Engineer: The site on proteasome assembly chaperone 3 is a hydrophobic helical surface bordered by charges, so a binder has to cover nonpolar side chains while accommodating their polar neighbours.

The target is: MEGKPLLTSKQKTEVVCGVPTQVVCTSFNSHILVVVTQFGKMGTLVSLEPSTVAGDISKPVLTTKVLLGQDEPLIHVFAKNLVTFVSQEAGNRAVLLALAVKDRSVEGLKALKEVIQSCQVQ

The starting nanobody is: QLQLVESGGGLVQAGGSMRLSCAASGTVEYYLMGWHRQAPGKQRELVAKIWFSYEEYDDSVKGRFTISRDNTKNTVYLQMNSLKVEDTAVYYCAAYDDPFGDQDYWGQGTQVTVSS

Predicted complex (target, then binder):
């Protein structure tokens, strides 16, 4: 097992549906930090932690908790749909998501997922 | 612009079951989809909504109604069990482009009448 840097980071800036958007993905040992912002600030902070169902580690579910910001029911669904694949493709590491999004439309969500995918770290 | 067409309404006896369908002109996968109803003389009210794995129900129908969708058919369903006379209404399918906002698209409605 080769040692990896303690901190690996990628970033991308794109215009998503007419809105300037910045994405930063940073790999820590136990977590992936994903920052998605259309305001130039961190926004709502959501923790996504994998857990196993009946000991089945091949299909963990993500448990979400809002650590900072307004805790609305739909923010949990938004966060899960936006970054669950990040956890799955990074060996089921937990994800810390900072989310400051103006455009919450269908087209915006699809485009944000694509930007995050192009920005993934291990 | 998503077009929505409801079907499956009609007359049913109290205690019975009925399934409504909402056919969409395009993919429903990313939209928050909902069913609303409007009884005579009343305001239109939310019945159920679904967004990915998230489901929400009005308290008056919880445990009796189930919202679901089939993304391959671009169709949203409302399974209505243990129907009551007070469920009588015109049922509308709706779609939200912004899940935190208001409804952007509506169907024309389908009548559900529950007789005692």
């Amino acid at each position: 097992m080769e040692g990896k840097p303690l901190l690996t980071s990628k970033q991308k800036t794109e215009v998503v549906c007419g809105v300037p958007t910045q994405v930063v993905c940073t790999s820590f040992n136990s977590h992936i930090l994903v920052v998605v912002t259309q305001f130039g600030k961190m926004g709502t902070l959501v923790s996504l932690e994998p857990s196993t169902v009946a000991g089945d580690i091949s299909k963990p579910v993500l448990t979400t908790k809002v650590l900072l910001g307004q805790d609305e029911p739909l923010i949990h669904v938004f966060a899960k749909n936006l970054v669950t694949f990040v956890s799955q493709e990074a060996g089921n590491r937990a994800v810390l998501l900072a989310l400051a999004v103006k455009d919450r439309s269908v087209e915006g969500l699809k485009a944000l997922k694509e930007v995050i995918q192009s920005c993934q770290v291990q | 612009q998503l077009q929505l067409v409801e079907s499956g309404g009609g007359l049913v006896q109290a205690g019975g079951s009925m399934r409504l369908s909402c056919a969409a002109s395009g993919t429903v996968e990313y939209y928050l989809m909902g069913w609303h109803r409007q009884a005579p003389g009343k305001q239109r009210e939310l019945v159920a909504k679904i967004w990915f794995s998230y489901e929400e129900y009005d308290d008056s129908v919880k445990g009796r109604f189930t919202i679901s969708r089939d993304n391959t058919k671009n169709t949203v369903y409302l399974q209505m069990n243990s129907l009551k006379v007070e469920d009588t209404a015109v049922y509308y399918c709706a779609a939200y482009d912004d899940p935190f906002g208001d409804q952007d698209y509506w169907g024309q409605g389908t009548q559900v009448t529950v007789s005692s």

Analyst: Every structure and binding outcome here is computed, not measured. Numbering is sequential along each chain. The nanobody's CDR1 lies against target V106, L109 and K110, and CDR2 covers the helix from P73 to N81. CDR3 reaches the target around E72 and R104.

Engineer: Does W51->R make a stronger binder, a weaker one, or no change?

Analyst: A weaker one, as predicted. In CDR2, W51 rests on target L74, V77 and F78. Arginine yields no reliable pose, probably because it brings charge onto a nonpolar patch.

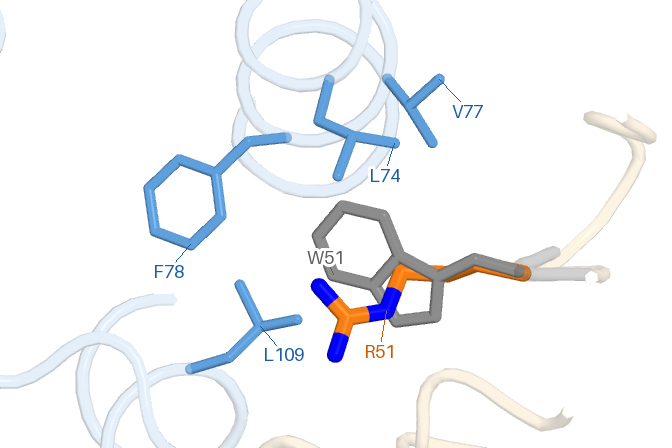
W51->R overlaid on the earlier pose, with the old side chain gray, the new one orange, and target L74, V77, F78 and L109 blue. Throughout, dashed lines are the polar contacts of just the one model drawn; the description keeps to bonds found in a majority of the models.

Engineer: Is Y54->V an upgrade?

Analyst: No, a predicted downgrade. This CDR2 tyrosine covers target P73, L74 and V77. Valine is probably too short to span them, and the variant cannot be placed with confidence.

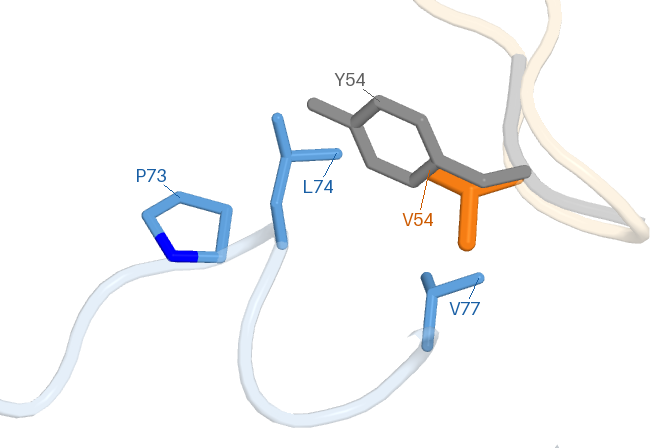
Y54->V overlaid on the earlier pose, beside target P73, L74 and V77.

Engineer: Is the effect of S53->D on affinity positive, negative or null?

Analyst: Positive, in the prediction. The CDR2 serine has no steady partner, whereas aspartate forms a salt bridge with target K80, which plausibly explains the gain. This variant becomes the running best.

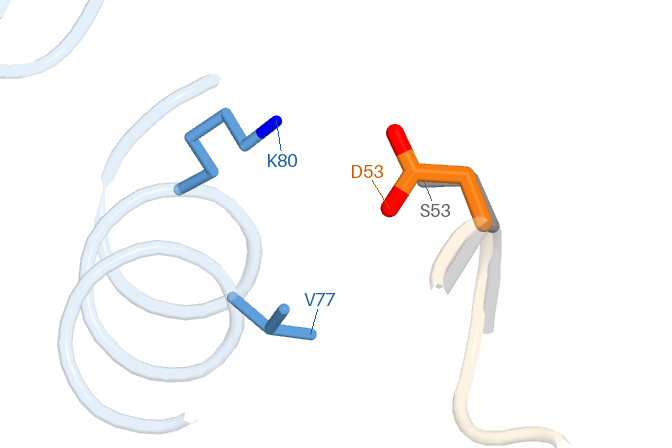
S53->D with target V77 and K80.

Engineer: What does P99->V do to binding?

Analyst: Negative, with a large predicted loss. P99 in CDR3 only grazes target L74 and R104, yet valine leaves no dependable pose. Proline restricts the backbone, so it may hold the loop in shape.

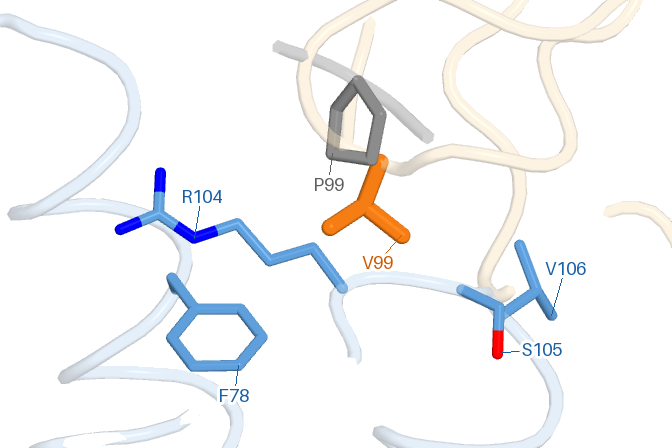
P99->V with target F78, R104, S105 and V106.

Engineer: Is F52->I bad news for binding?

Analyst: Yes, predicted binding suffers badly. F52 in CDR2 sits against target V77, N81 and L109. Isoleucine is also hydrophobic but gives no trustworthy pose, suggesting that the flat ring's shape matters.

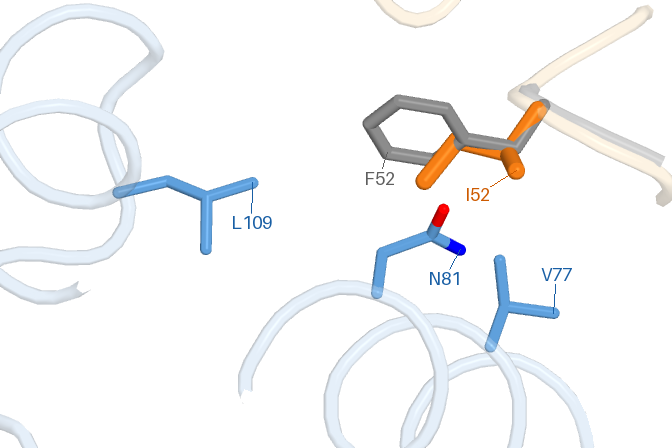
F52->I overlaid on the earlier pose, beside target V77, N81 and L109.

Engineer: Evaluate the effect of D53->F on affinity.

Analyst: Computed affinity falls sharply. Phenylalanine cannot replace aspartate's salt bridge to target K80, and no convincing pose emerges. A bulky nonpolar ring seems ill suited to this charged edge.

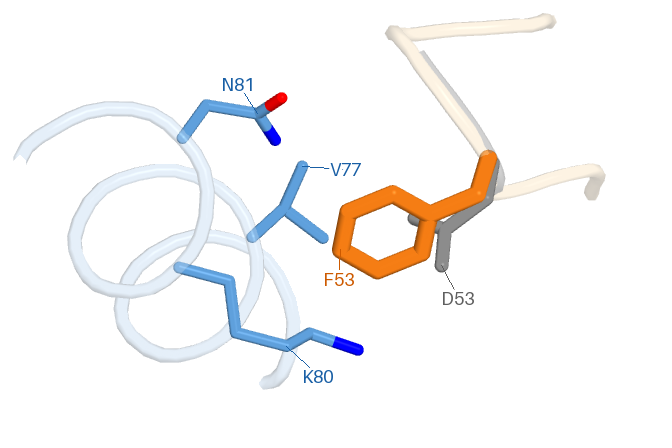
D53->F overlaid on the earlier pose, beside target V77, K80 and N81.

Engineer: Where does D53->V belong: stronger, weaker or unchanged?

Analyst: Far weaker, by prediction. Valine also removes the charge that pairs with target K80, and its placement is uncertain. Since valine is small, bulk alone is unlikely to explain both losses.

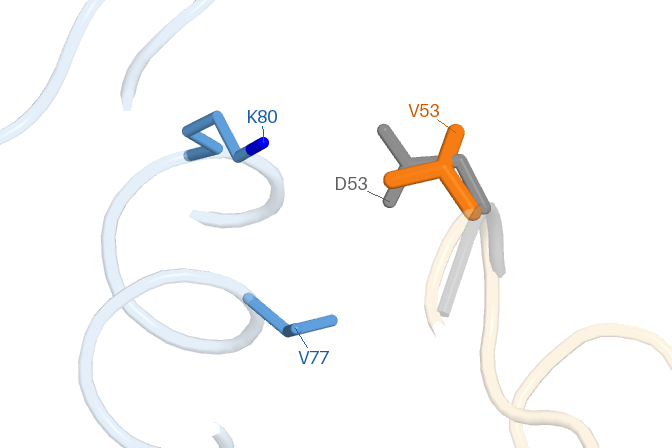
D53->V overlaid on the earlier pose, beside target V77 and K80.

Engineer: Does Q103->A count as an upgrade?

Analyst: Yes, a large predicted upgrade, and it joins D53 in the running best. Neither residue at this CDR3 position steadily touches the target, so direct contacts don't explain it, though an effect on loop shape is possible. In this model, binder Y30 hydrogen-bonds to target K113, while D53 only brushes target K80.

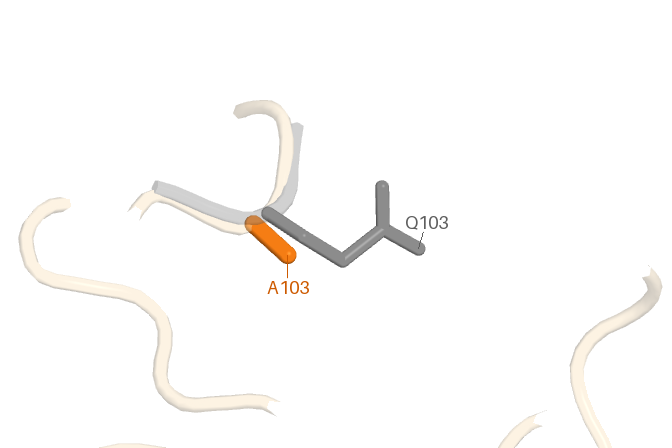
Q103->A, with no target residue near enough to draw.

Engineer: Is D97->Y positive, negative or null for affinity?

Analyst: Strongly negative, as modelled. D97 in CDR3 lies against target S105 and makes a backbone-to-backbone hydrogen bond with V106. Tyrosine keeps both and adds packing against target V106 and E107, so the contacts don't account for the loss.

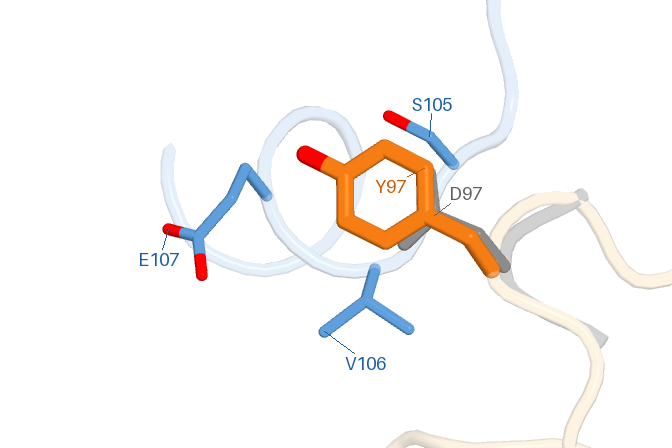
D97->Y with target S105, V106 and E107.

Engineer: Give me a word for the effect of F100->Y.

Analyst: Negative, by prediction. F100 in CDR3 nestles against target E72, L74, I75 and R104. Tyrosine hydrogen-bonds to E72 but loses I75. Elsewhere, binder D53 regains its bridge to target K80, and binder D97 loses target S105. The polar gains apparently don't repay the lost packing.

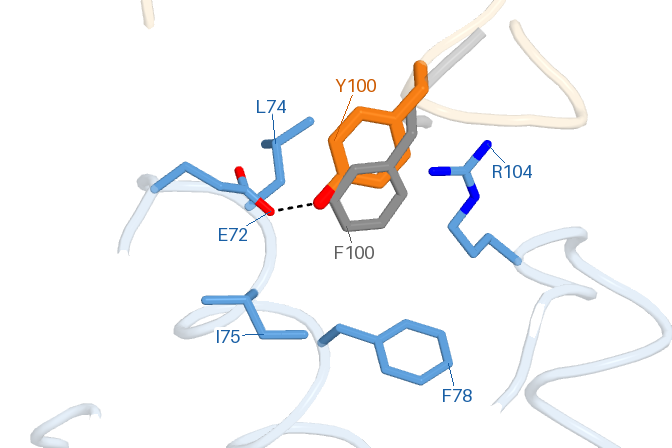
F100->Y with target E72, L74, I75, F78 and R104.

Engineer: Does Y31->Q spell trouble for binding?

Analyst: Yes, expected binding drops steeply. Y31 in CDR1 leans on target V106, and glutamine gives no reliable pose. A flexible polar amide is probably a poor substitute for a ring against valine.

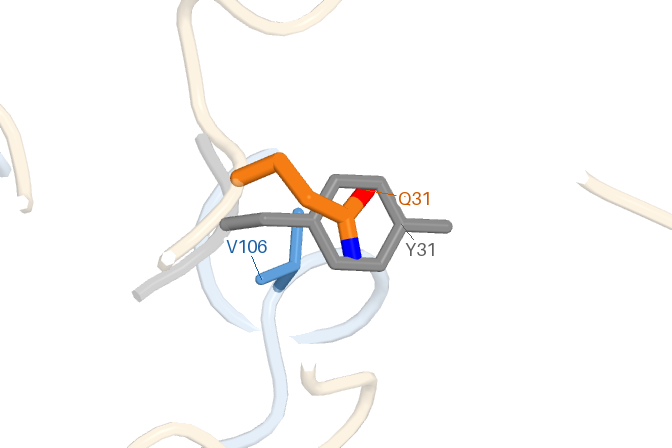
Y31->Q with target V106.

Engineer: How does D97->S affect affinity?

Analyst: Predicted affinity decreases. Serine keeps the backbone bond to target V106 but loses the packing against S105, although binder P99 now meets S105 and binder F100 reaches target F78. Both serine and tyrosine preserve that bond, so aspartate's side chain probably contributes something of its own.

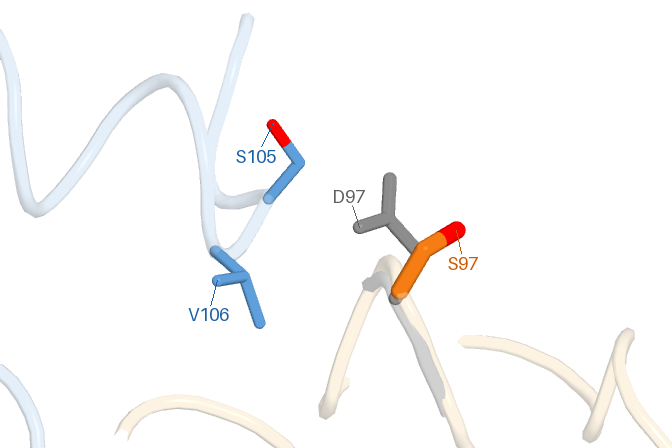
D97->S with target S105 and V106.

Engineer: Sort D53->Q: stronger binder, weaker binder or no change?

Analyst: A much weaker binder, as computed. Aspartate only skims target K80 in the running best, and glutamine has no steady contact. That small difference hardly explains the drop, but longer-range attraction to the lysine may matter, which would fit phenylalanine, valine and the original serine too.

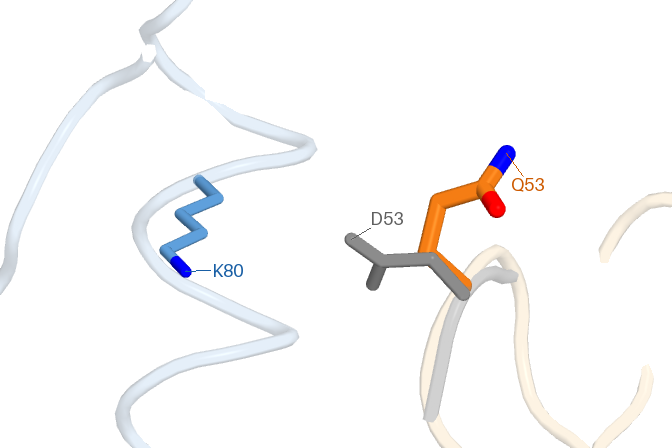
D53->Q with target K80.

Engineer: Would Y54->F be an upgrade?

Analyst: No, it is modelled as a downgrade. Phenylalanine covers target P73, L74 and V77 just as tyrosine does. The hydroxyl seems to help, though the contacts don't show how.

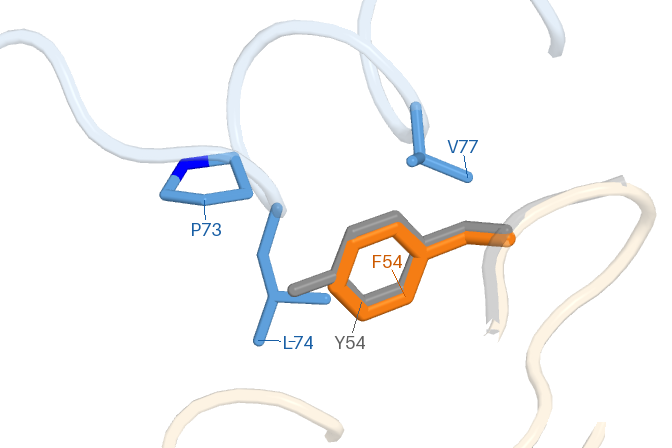
Y54->F with target P73, L74 and V77.

Engineer: Positive, negative or null for F52->S?

Analyst: Negative, with predicted affinity far lower. Small, polar serine probably cannot fill the ring's place against target V77, N81 and L109, and the variant finds no dependable pose.

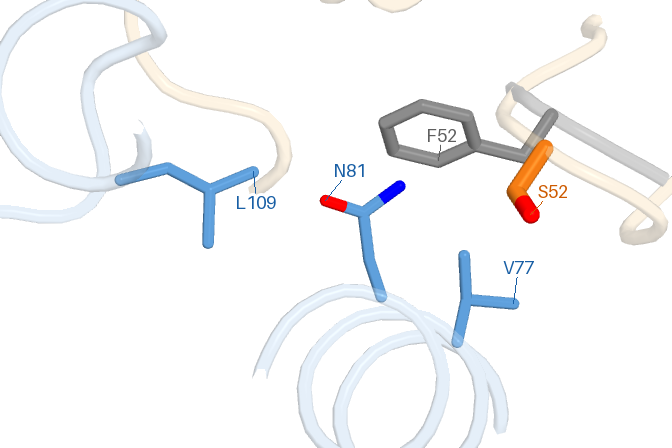
F52->S with target V77, N81 and L109.

Engineer: And the effect of F52->L?

Analyst: Negative, and the computed loss is large. Leucine offers nonpolar bulk for target V77 and L109, yet its pose is uncertain too. As with isoleucine, a branched chain seems unable to stand in for the ring.

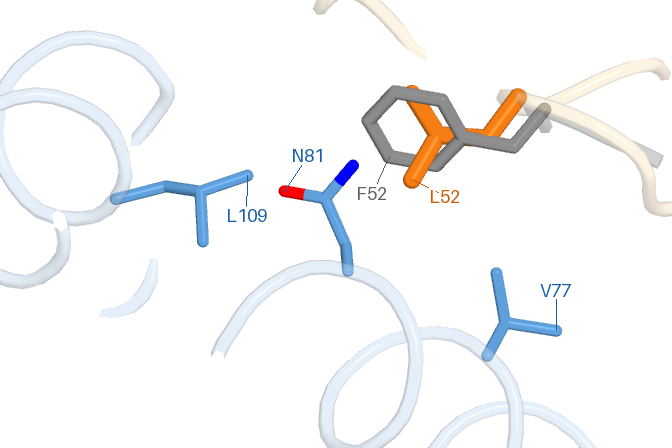
F52->L with target V77, N81 and L109.

Engineer: Is F52->Y bad news?

Analyst: Yes, predicted binding suffers greatly. Tyrosine retains target V77 and N81 but loses L109. Binder Y30 also loses L109 and its hydrogen bond to target K113, while binder F100 gains target F78. The added hydroxyl may fit poorly and shift the neighbouring packing.

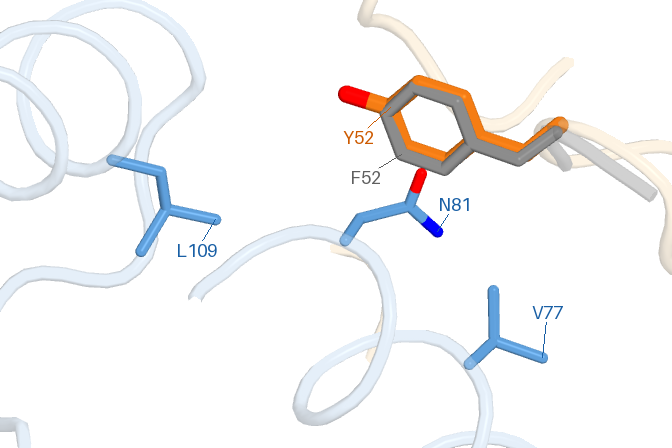
F52->Y with target V77, N81 and L109.

Engineer: Which design comes out best overall?

Analyst: The one carrying S53->D + Q103->A. It is predicted to bind far better than the start, with moderate confidence in its interface.

Its sequence is: QLQLVESGGGLVQAGGSMRLSCAASGTVEYYLMGWHRQAPGKQRELVAKIWFDYEEYDDSVKGRFTISRDNTKNTVYLQMNSLKVEDTAVYYCAAYDDPFGDADYWGQGTQVTVSS

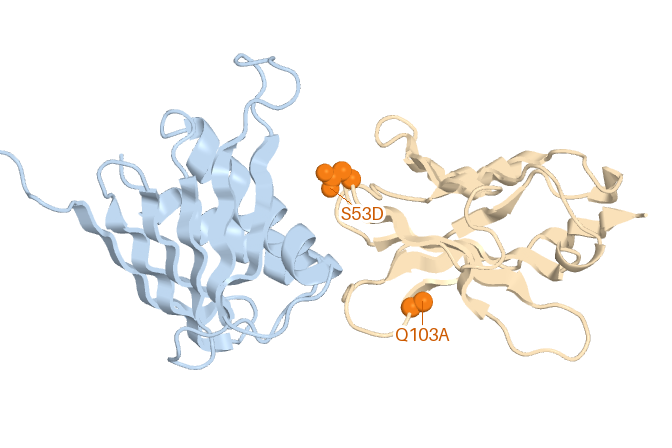
The final complex, with the target pale blue, the binder pale orange, and the side chains from S53->D + Q103->A as orange spheres.

Engineer: What does this target want from a binder?

Analyst: The predictions favor aromatic cover for its hydrophobic helices. Binder W51, F52 and Y54 surround target V77, F100 lies over target L74 and I75, and Y30 and Y31 meet target V106. The particular ring matters: phenylalanine at 52 and 100, tyrosine at 54.

At the polar edge, they favor aspartate at binder 53, near target K80, and at 97, whose backbone pairs with target V106. They also favor proline at 99 and alanine at 103, possibly for CDR3's shape.

They argue against putting positive charge on the nonpolar patch, trading rings for aliphatic or polar chains, and neutralizing either aspartate. An added contact alone is no assurance of better predicted binding.